# Designing a minibinder against a SycD/LcrH chaperone

A tyrosine stands out on the helical surface of this target, a SycD/LcrH family type III secretion system chaperone from Gammaproteobacteria. Its ring offers a place for hydrophobic packing, and its hydroxyl can form hydrogen bonds. All structures and outcomes here come from computer prediction, not from laboratory measurement.

Target sequence: MTTTEKADQTPATPEDLLDFFASGGAIRDLRAISDESIEAMYSMAYSLYESGKYQDAHKVFQFLCYLDHYQSKYFIGLGACRQMMKQYQLAIDAFSYASVLDANDPRPPFYGAECHLALGNLKEAESGFTAAIHWANENQEYQSLKQHAEQKLRVVTATLKKQEDVK

Starting binder sequence: MSKKEELEILEEMLEQVEESKELPKLVAKAIKKALSKGSGLTPEEKVRLALLFRAMNLADNFPDDFADFIESVIEIIKKSK

Here is the predicted structure of the unmutated complex.
Amino acid sequence: MTTTEKADQTPATPEDLLDFFASGGAIRDLRAISDESIEAMYSMAYSLYESGKYQDAHKVFQFLCYLDHYQSKYFIGLGACRQMMKQYQLAIDAFSYASVLDANDPRPPFYGAECHLALGNLKEAESGFTAAIHWANENQEYQSLKQHAEQKLRVVTATLKKQEDVK
Amino acid sequence: MSKKEELEILEEMLEQVEESKELPKLVAKAIKKALSKGSGLTPEEKVRLALLFRAMNLADNFPDDFADFIESVIEIIKKSK
Repeated sequence: MTTTEKADQTPATPEDLLDFFASGGAIRDLRAISDESIEAMYSMAYSLYESGKYQDAHKVFQFLCYLDHYQSKYFIGLGACRQMMKQYQLAIDAFSYASVLDANDPRPPFYGAECHLALGNLKEAESGFTAAIHWANENQEYQSLKQHAEQKLRVVTATLKKQEDVK
Repeated sequence: MSKKEELEILEEMLEQVEESKELPKLVAKAIKKALSKGSGLTPEEKVRLALLFRAMNLADNFPDDFADFIESVIEIIKKSK
């Protein structure tokens, strides 16, 4: 049941929807929903995550990802929830998409590498930590993340060398 | 955020959830049709539609119980003092 007529002001035909999305539109642009409401929803998801309510945070992040599929921070949040719920492959998929949206952000490759490590995918973890170090660069915001990635990379690299020594 | 503001946001989310039940399916169907039929889309337009389709799949476990979740939070807030 539709509760407002504003919500039905989306293009009426599949062709109209295709034109809208092909031009770079997002669902939030079709909805009568304010920037303030979106920001409040993000704050709610973040608060739920910080409280350890990962399933609930996940639901709100899913909705945000649906509303604005161009906003990388929503997919980082989605991935983070999945990581904490130990849904490692689903988290990797979300972080991978976030990297497509913002290739310069070191967070998706870092968290994706952690998920790969949890799955035993050492080569993929090595690649992800290396990428995180690269994109963190000299950005002061990410120097702590960079240091953690360097520590994890050293361990992963050493483990891979030991495995190569065993035929 | 005030209790009134929280309730307004949650009620807006509930409305959007109801309206969102059919739109993802319509969008996915339209995208699949356009990409398969050679719709005259530019490469950039095809990339945008592929991104949307991928994002919808990532978000698509849009939970059947999300409305129930939002309704339960609304009730808790209304009963709080």

That tyrosine is the target's Tyr66. The 81-residue binder lays three helices across it and the surrounding surface. Each round applies edits to the running best, initially the starting binder, and is judged against it.

## Round 1

What does L51A + F69Y do?

Prediction: The modelled interaction stays about the same, so the starting binder is kept. Shortening binder Leu51 leaves it only grazing the target's Tyr97, while the hydroxyl of binder Tyr69 adds a hydrogen bond to target Asp56. The loss and gain may cancel, or both may be minor.

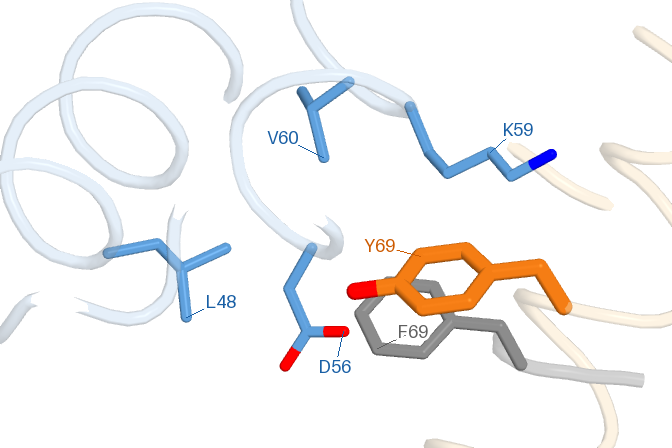
F69Y is shown near target Asp56, Lys59 and Val60, with the old side chain gray, the new one orange and target residues blue. Throughout, dashed lines are the polar contacts of just the one model drawn; some don't hold up in repeat predictions, and the text doesn't count them.

## Round 2

How does S20D + A30M fare?

Prediction: The modelled interaction gets much stronger, and this design becomes the running best. Binder Asp20 keeps the serine's hydrogen bond to target Tyr66, and its negative charge adds a salt bridge with target Arg31. Binder Ala30 hardly reached the target, whereas the longer methionine rests against its Pro14, Leu17 and Leu18. Both changes suit their surroundings, and neither can be credited alone.

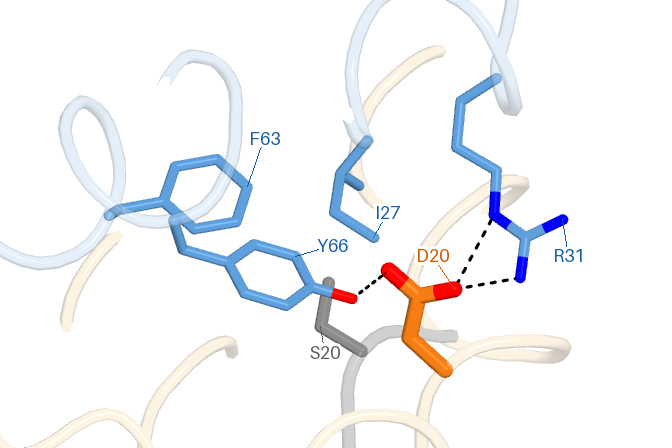
S20D is shown with target Ile27, Arg31, Phe63 and Tyr66.

## Round 3

What follows from L10F + K33Y?

Prediction: A much weaker modelled interaction results, and both edits are dropped. Binder Phe10 reaches target Met44, where the leucine had no consistent partner. Binder position 33 makes no lasting contact as either residue. These contacts do not explain the decline.

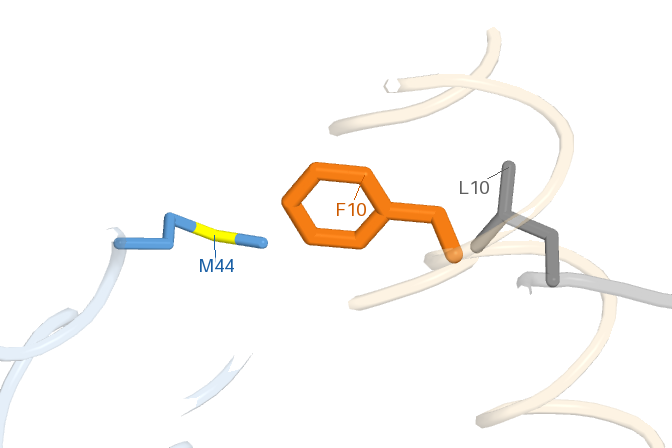
L10F is shown beside target Met44.

## Round 4

What is the effect of M13A + N61I?

Prediction: The modelled interaction weakens, so the running best stands. Binder Met13 touched target Met41 and Phe63, but alanine reaches only Phe63. Binder Ile61 stays against target Tyr66 but cannot make the asparagine's side-chain hydrogen bond to the backbone of target Gln62. Binder Asp20 also loses its hold on that tyrosine. Any of these losses could contribute.

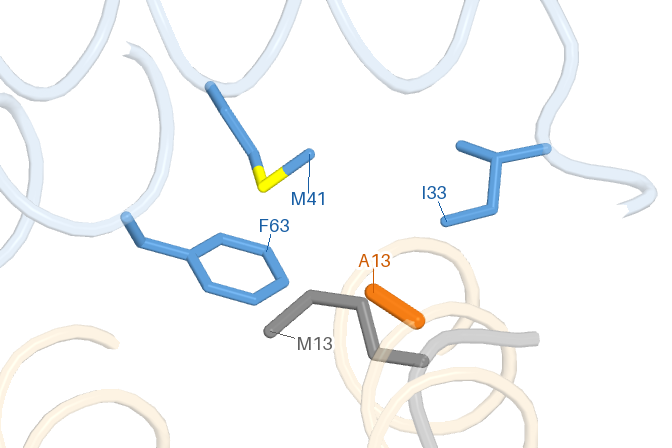
M13A is shown with target Ile33, Met41 and Phe63.

## Round 5

How does E6G + K33Y compare?

Prediction: It weakens the modelled interaction and is set aside. Neither binder position touches the target consistently, before or after. Glycine may destabilize the binder's first helix. Tyr33 also appeared in round 3, which makes it suspect without isolating its effect.

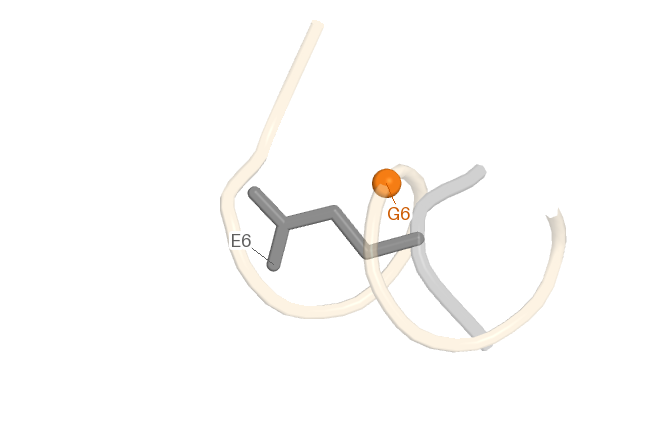
E6G is shown, with no target residue close enough to draw.

## Round 6

What happens with L23I + L51F?

Prediction: The modelled interaction gets weaker, and neither edit is kept. Binder position 23 only brushes the target with either side chain. Binder Phe51 trades the leucine's contact with target Tyr97 for one with Val100, and binder Asp20 loses its hydrogen bond to target Tyr66. The bulkier ring may shift how the binder sits.

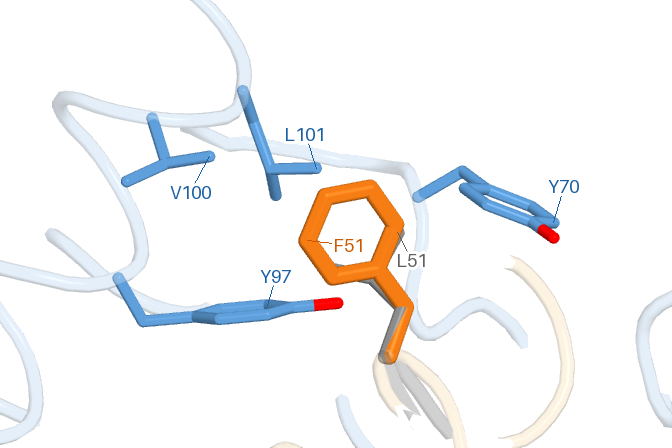
L51F is shown with target Tyr70, Tyr97, Val100 and Leu101.

## Round 7

What does L26P + A59M change?

Prediction: The modelled interaction weakens sharply, and the pair is discarded. Binder position 26 loses its faint contact with target Leu17, and proline probably disrupts the first helix there. Binder Met59 touches target Gln62, Cys65 and Tyr66, but the alanine's backbone hydrogen bond to Gln62 disappears. The larger side chain may crowd a close approach.

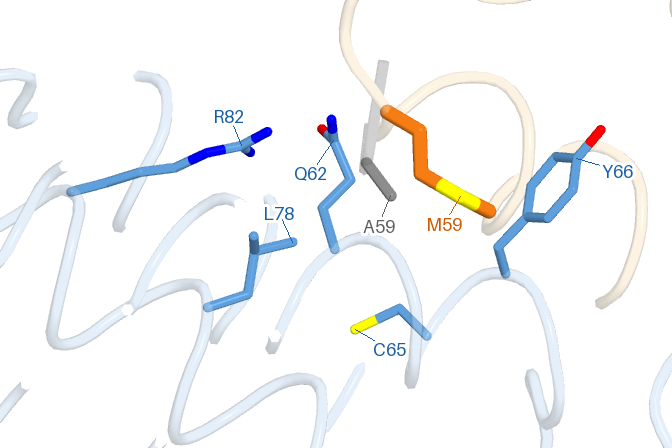
A59M is shown with target Gln62, Cys65, Tyr66, Leu78 and Arg82.

## Round 8

Where does E45W + F69V lead?

Prediction: It leads to a far weaker modelled interaction and is not carried forward. Binder Trp45 keeps the contact with target Ala22 and adds Asp19. Binder Phe69 spanned target Lys59, Gln62 and Phe63, while valine reaches only Phe63. Losing the ring is a plausible cost, though binder Asp20 also gives up its hydrogen bond to target Tyr66.

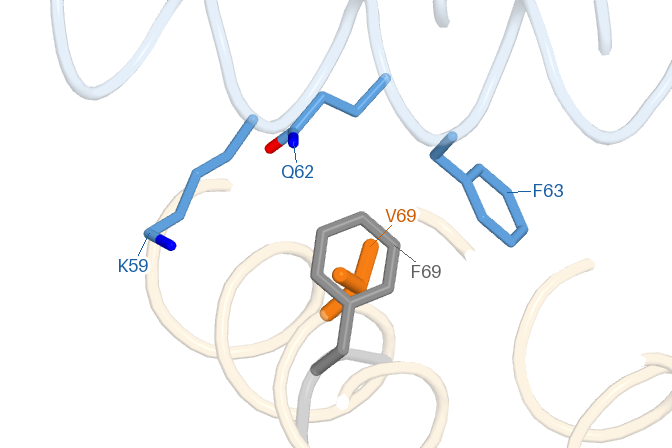
F69V is shown with target Lys59, Gln62 and Phe63.

## Round 9

How does E45Q + V73A turn out?

Prediction: The modelled interaction is essentially unchanged, as is the running best. Binder Gln45 touches target Ala22 just as glutamate did. Binder Ala73 loses the valine's contacts with target Lys59 and Phe63. Neither the charge nor those contacts seem essential, unless the edits offset each other.

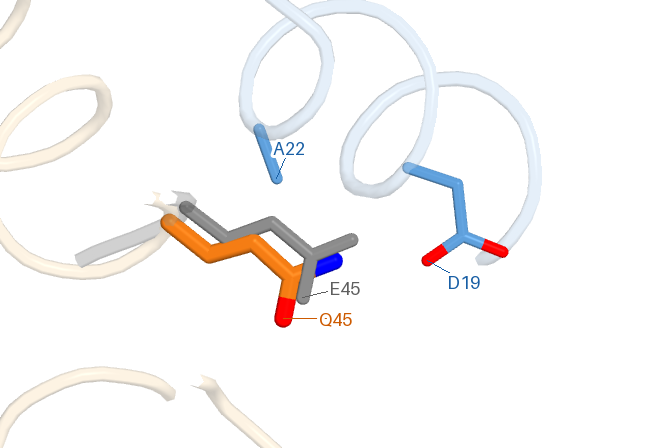
E45Q is shown beside target Asp19 and Ala22.

## Round 10

What comes of V27H + A34W?

Prediction: The modelled interaction becomes much weaker, so both edits are left behind. Binder His27 keeps the valine's contact with target Phe21 and adds target Ile27, while binder Trp34 meets target Leu18 as alanine did. Elsewhere, binder Met13, Gln16 and Asp20 lose contacts. A polar ring and a bulky one may fit this hydrophobic patch poorly, displacing the first helix.

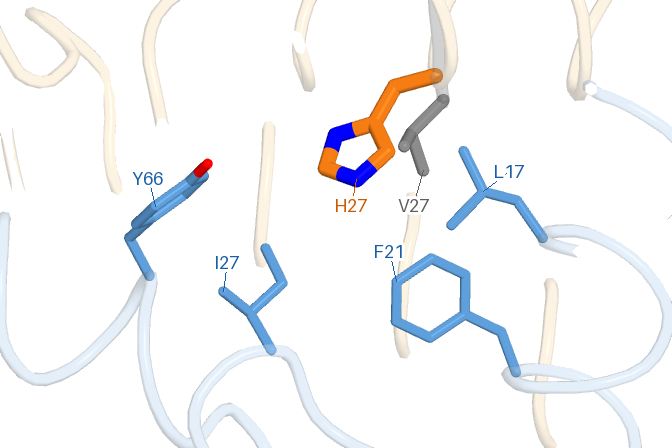
V27H is shown with target Leu17, Phe21, Ile27 and Tyr66.

## Round 11

What does L58Y + I70K do?

Prediction: The running best is retained, because the modelled interaction gets far weaker. Binder Leu58 nestled among target Phe75, Ala94 and Tyr97. Tyrosine keeps the backbone hydrogen bond to target Arg82 and touches Asp93, but loses Phe75 and Ala94, suggesting a poor fit to the pocket. Binder Lys70 loses the isoleucine's slight contact with target Phe63, and its charge may disturb the binder's own packing.

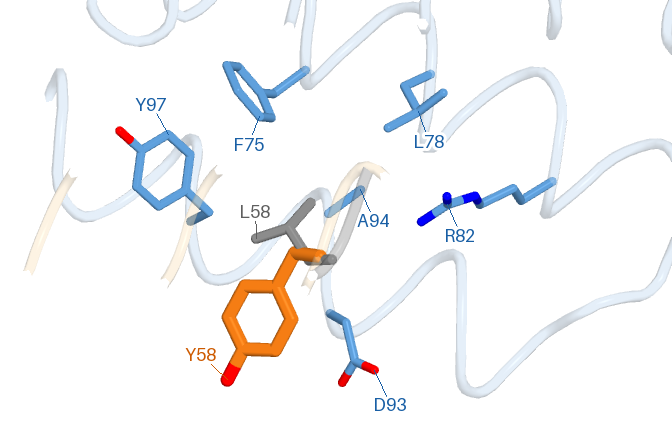
L58Y is shown with target Phe75, Arg82, Asp93, Ala94 and Tyr97.

## Round 12

How does L14Y + L58I fare?

Prediction: The modelled interaction strengthens greatly, making this the new running best. Binder Ile58 keeps the leucine's contacts with target Phe75, Ala94 and Tyr97 and the backbone hydrogen bond to Arg82, and adds Asp93. A compact, branched side chain may suit this pocket. Binder position 14 has no consistent target contact with either residue, but the tyrosine could help indirectly, so the credit remains uncertain.

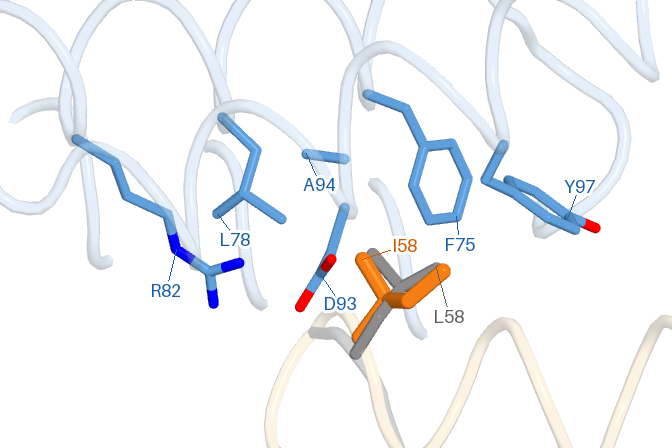
L58I is shown with target Phe75, Arg82, Asp93, Ala94 and Tyr97.

## Round 13

What is the effect of L23I + M30I?

Prediction: A large weakening of the modelled interaction rules the pair out. Binder Leu23 now rests against target Ile27, a contact that isoleucine loses. Binder Ile30 touches the same target Pro14, Leu17 and Leu18 as methionine. Branching close to the backbone may suit this helix less well, but the contacts explain little of so large a change.

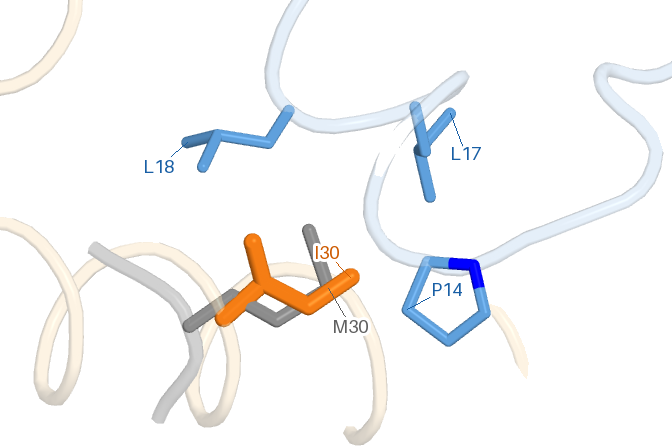
M30I is shown with target Pro14, Leu17 and Leu18.

## Round 14

What happens with I9Q + Q16A?

Prediction: The modelled interaction gets much weaker, and the edits are dropped. Binder Gln9 gains a hydrogen bond to target Ser37 but loses the isoleucine's hydrophobic contacts with target Ile33 and Met41. Binder Ala16 forms a backbone hydrogen bond to target Arg31, which the glutamine used to lie against. The new bonds apparently do not repay the lost packing.

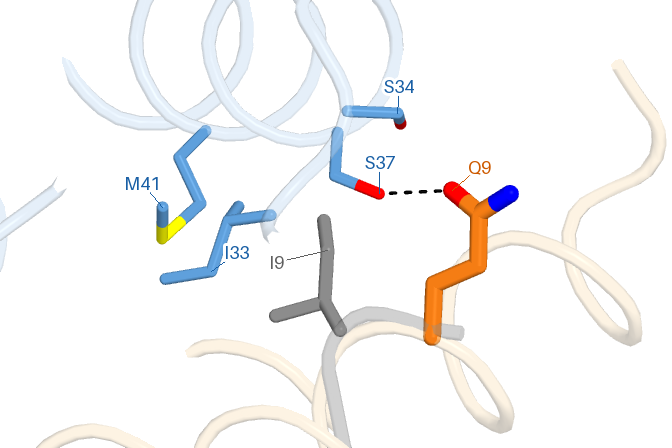
I9Q is shown with target Ile33, Ser34, Ser37 and Met41.

## Round 15

How does L23K + K79R compare?

Prediction: It leaves the modelled interaction far weaker, and the running best holds. Binder Arg79 preserves the lysine's salt bridge with target Asp56. Binder Lys23 loses the leucine's contact with target Ile27, and binder Asp20 loses its salt bridge with target Arg31. The added positive charge near that arginine is the likelier cause, though it is not tested alone.

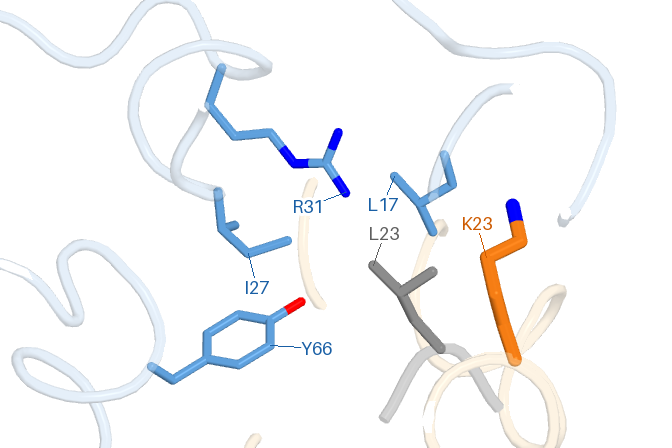
L23K is shown with target Leu17, Ile27, Arg31 and Tyr66.

## The overall best design

The round 12 design, carrying L14Y + S20D + A30M + L58I, is the overall best. Its modelled interaction is much stronger than the starting binder's, and its interface is predicted with confidence.

Final binder sequence: MSKKEELEILEEMYEQVEEDKELPKLVAKMIKKALSKGSGLTPEEKVRLALLFRAMNIADNFPDDFADFIESVIEIIKKSK

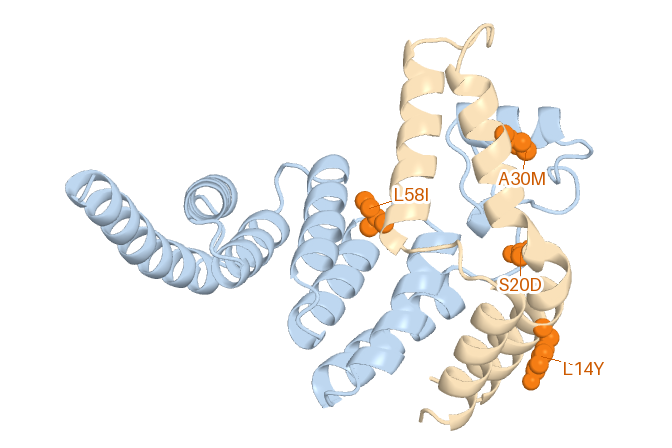
The final complex is shown with the target pale blue, the binder pale orange and the side chains that differ from the start as orange spheres.

## What this target wants from a binder

Because the edits come in pairs, the preferences at single positions are inferences. The predictions favor aspartate at binder position 20, bridging target Arg31 and Tyr66, and a compact aliphatic residue such as isoleucine at 58, among target Phe75, Ala94 and Tyr97.

They also favor hydrophobic cover along the binder's first helix: Ile9 against target Ile33 and Met41, Met13 against Phe63, Leu23 against Ile27, Val27 against Phe21, and Met30 against Pro14, Leu17 and Leu18. On the binder's other helices, they favor a small residue at 59 beside target Gln62 and an aromatic ring at 69 near target Lys59.

The predictions disfavor bulky residues at binder positions 34, 58 and 59, glycine or proline within the first helix, positive charge at 23, and polar replacements for hydrophobic contacts. An added contact is no guarantee of a stronger modelled interaction, particularly when existing ones are lost along the way.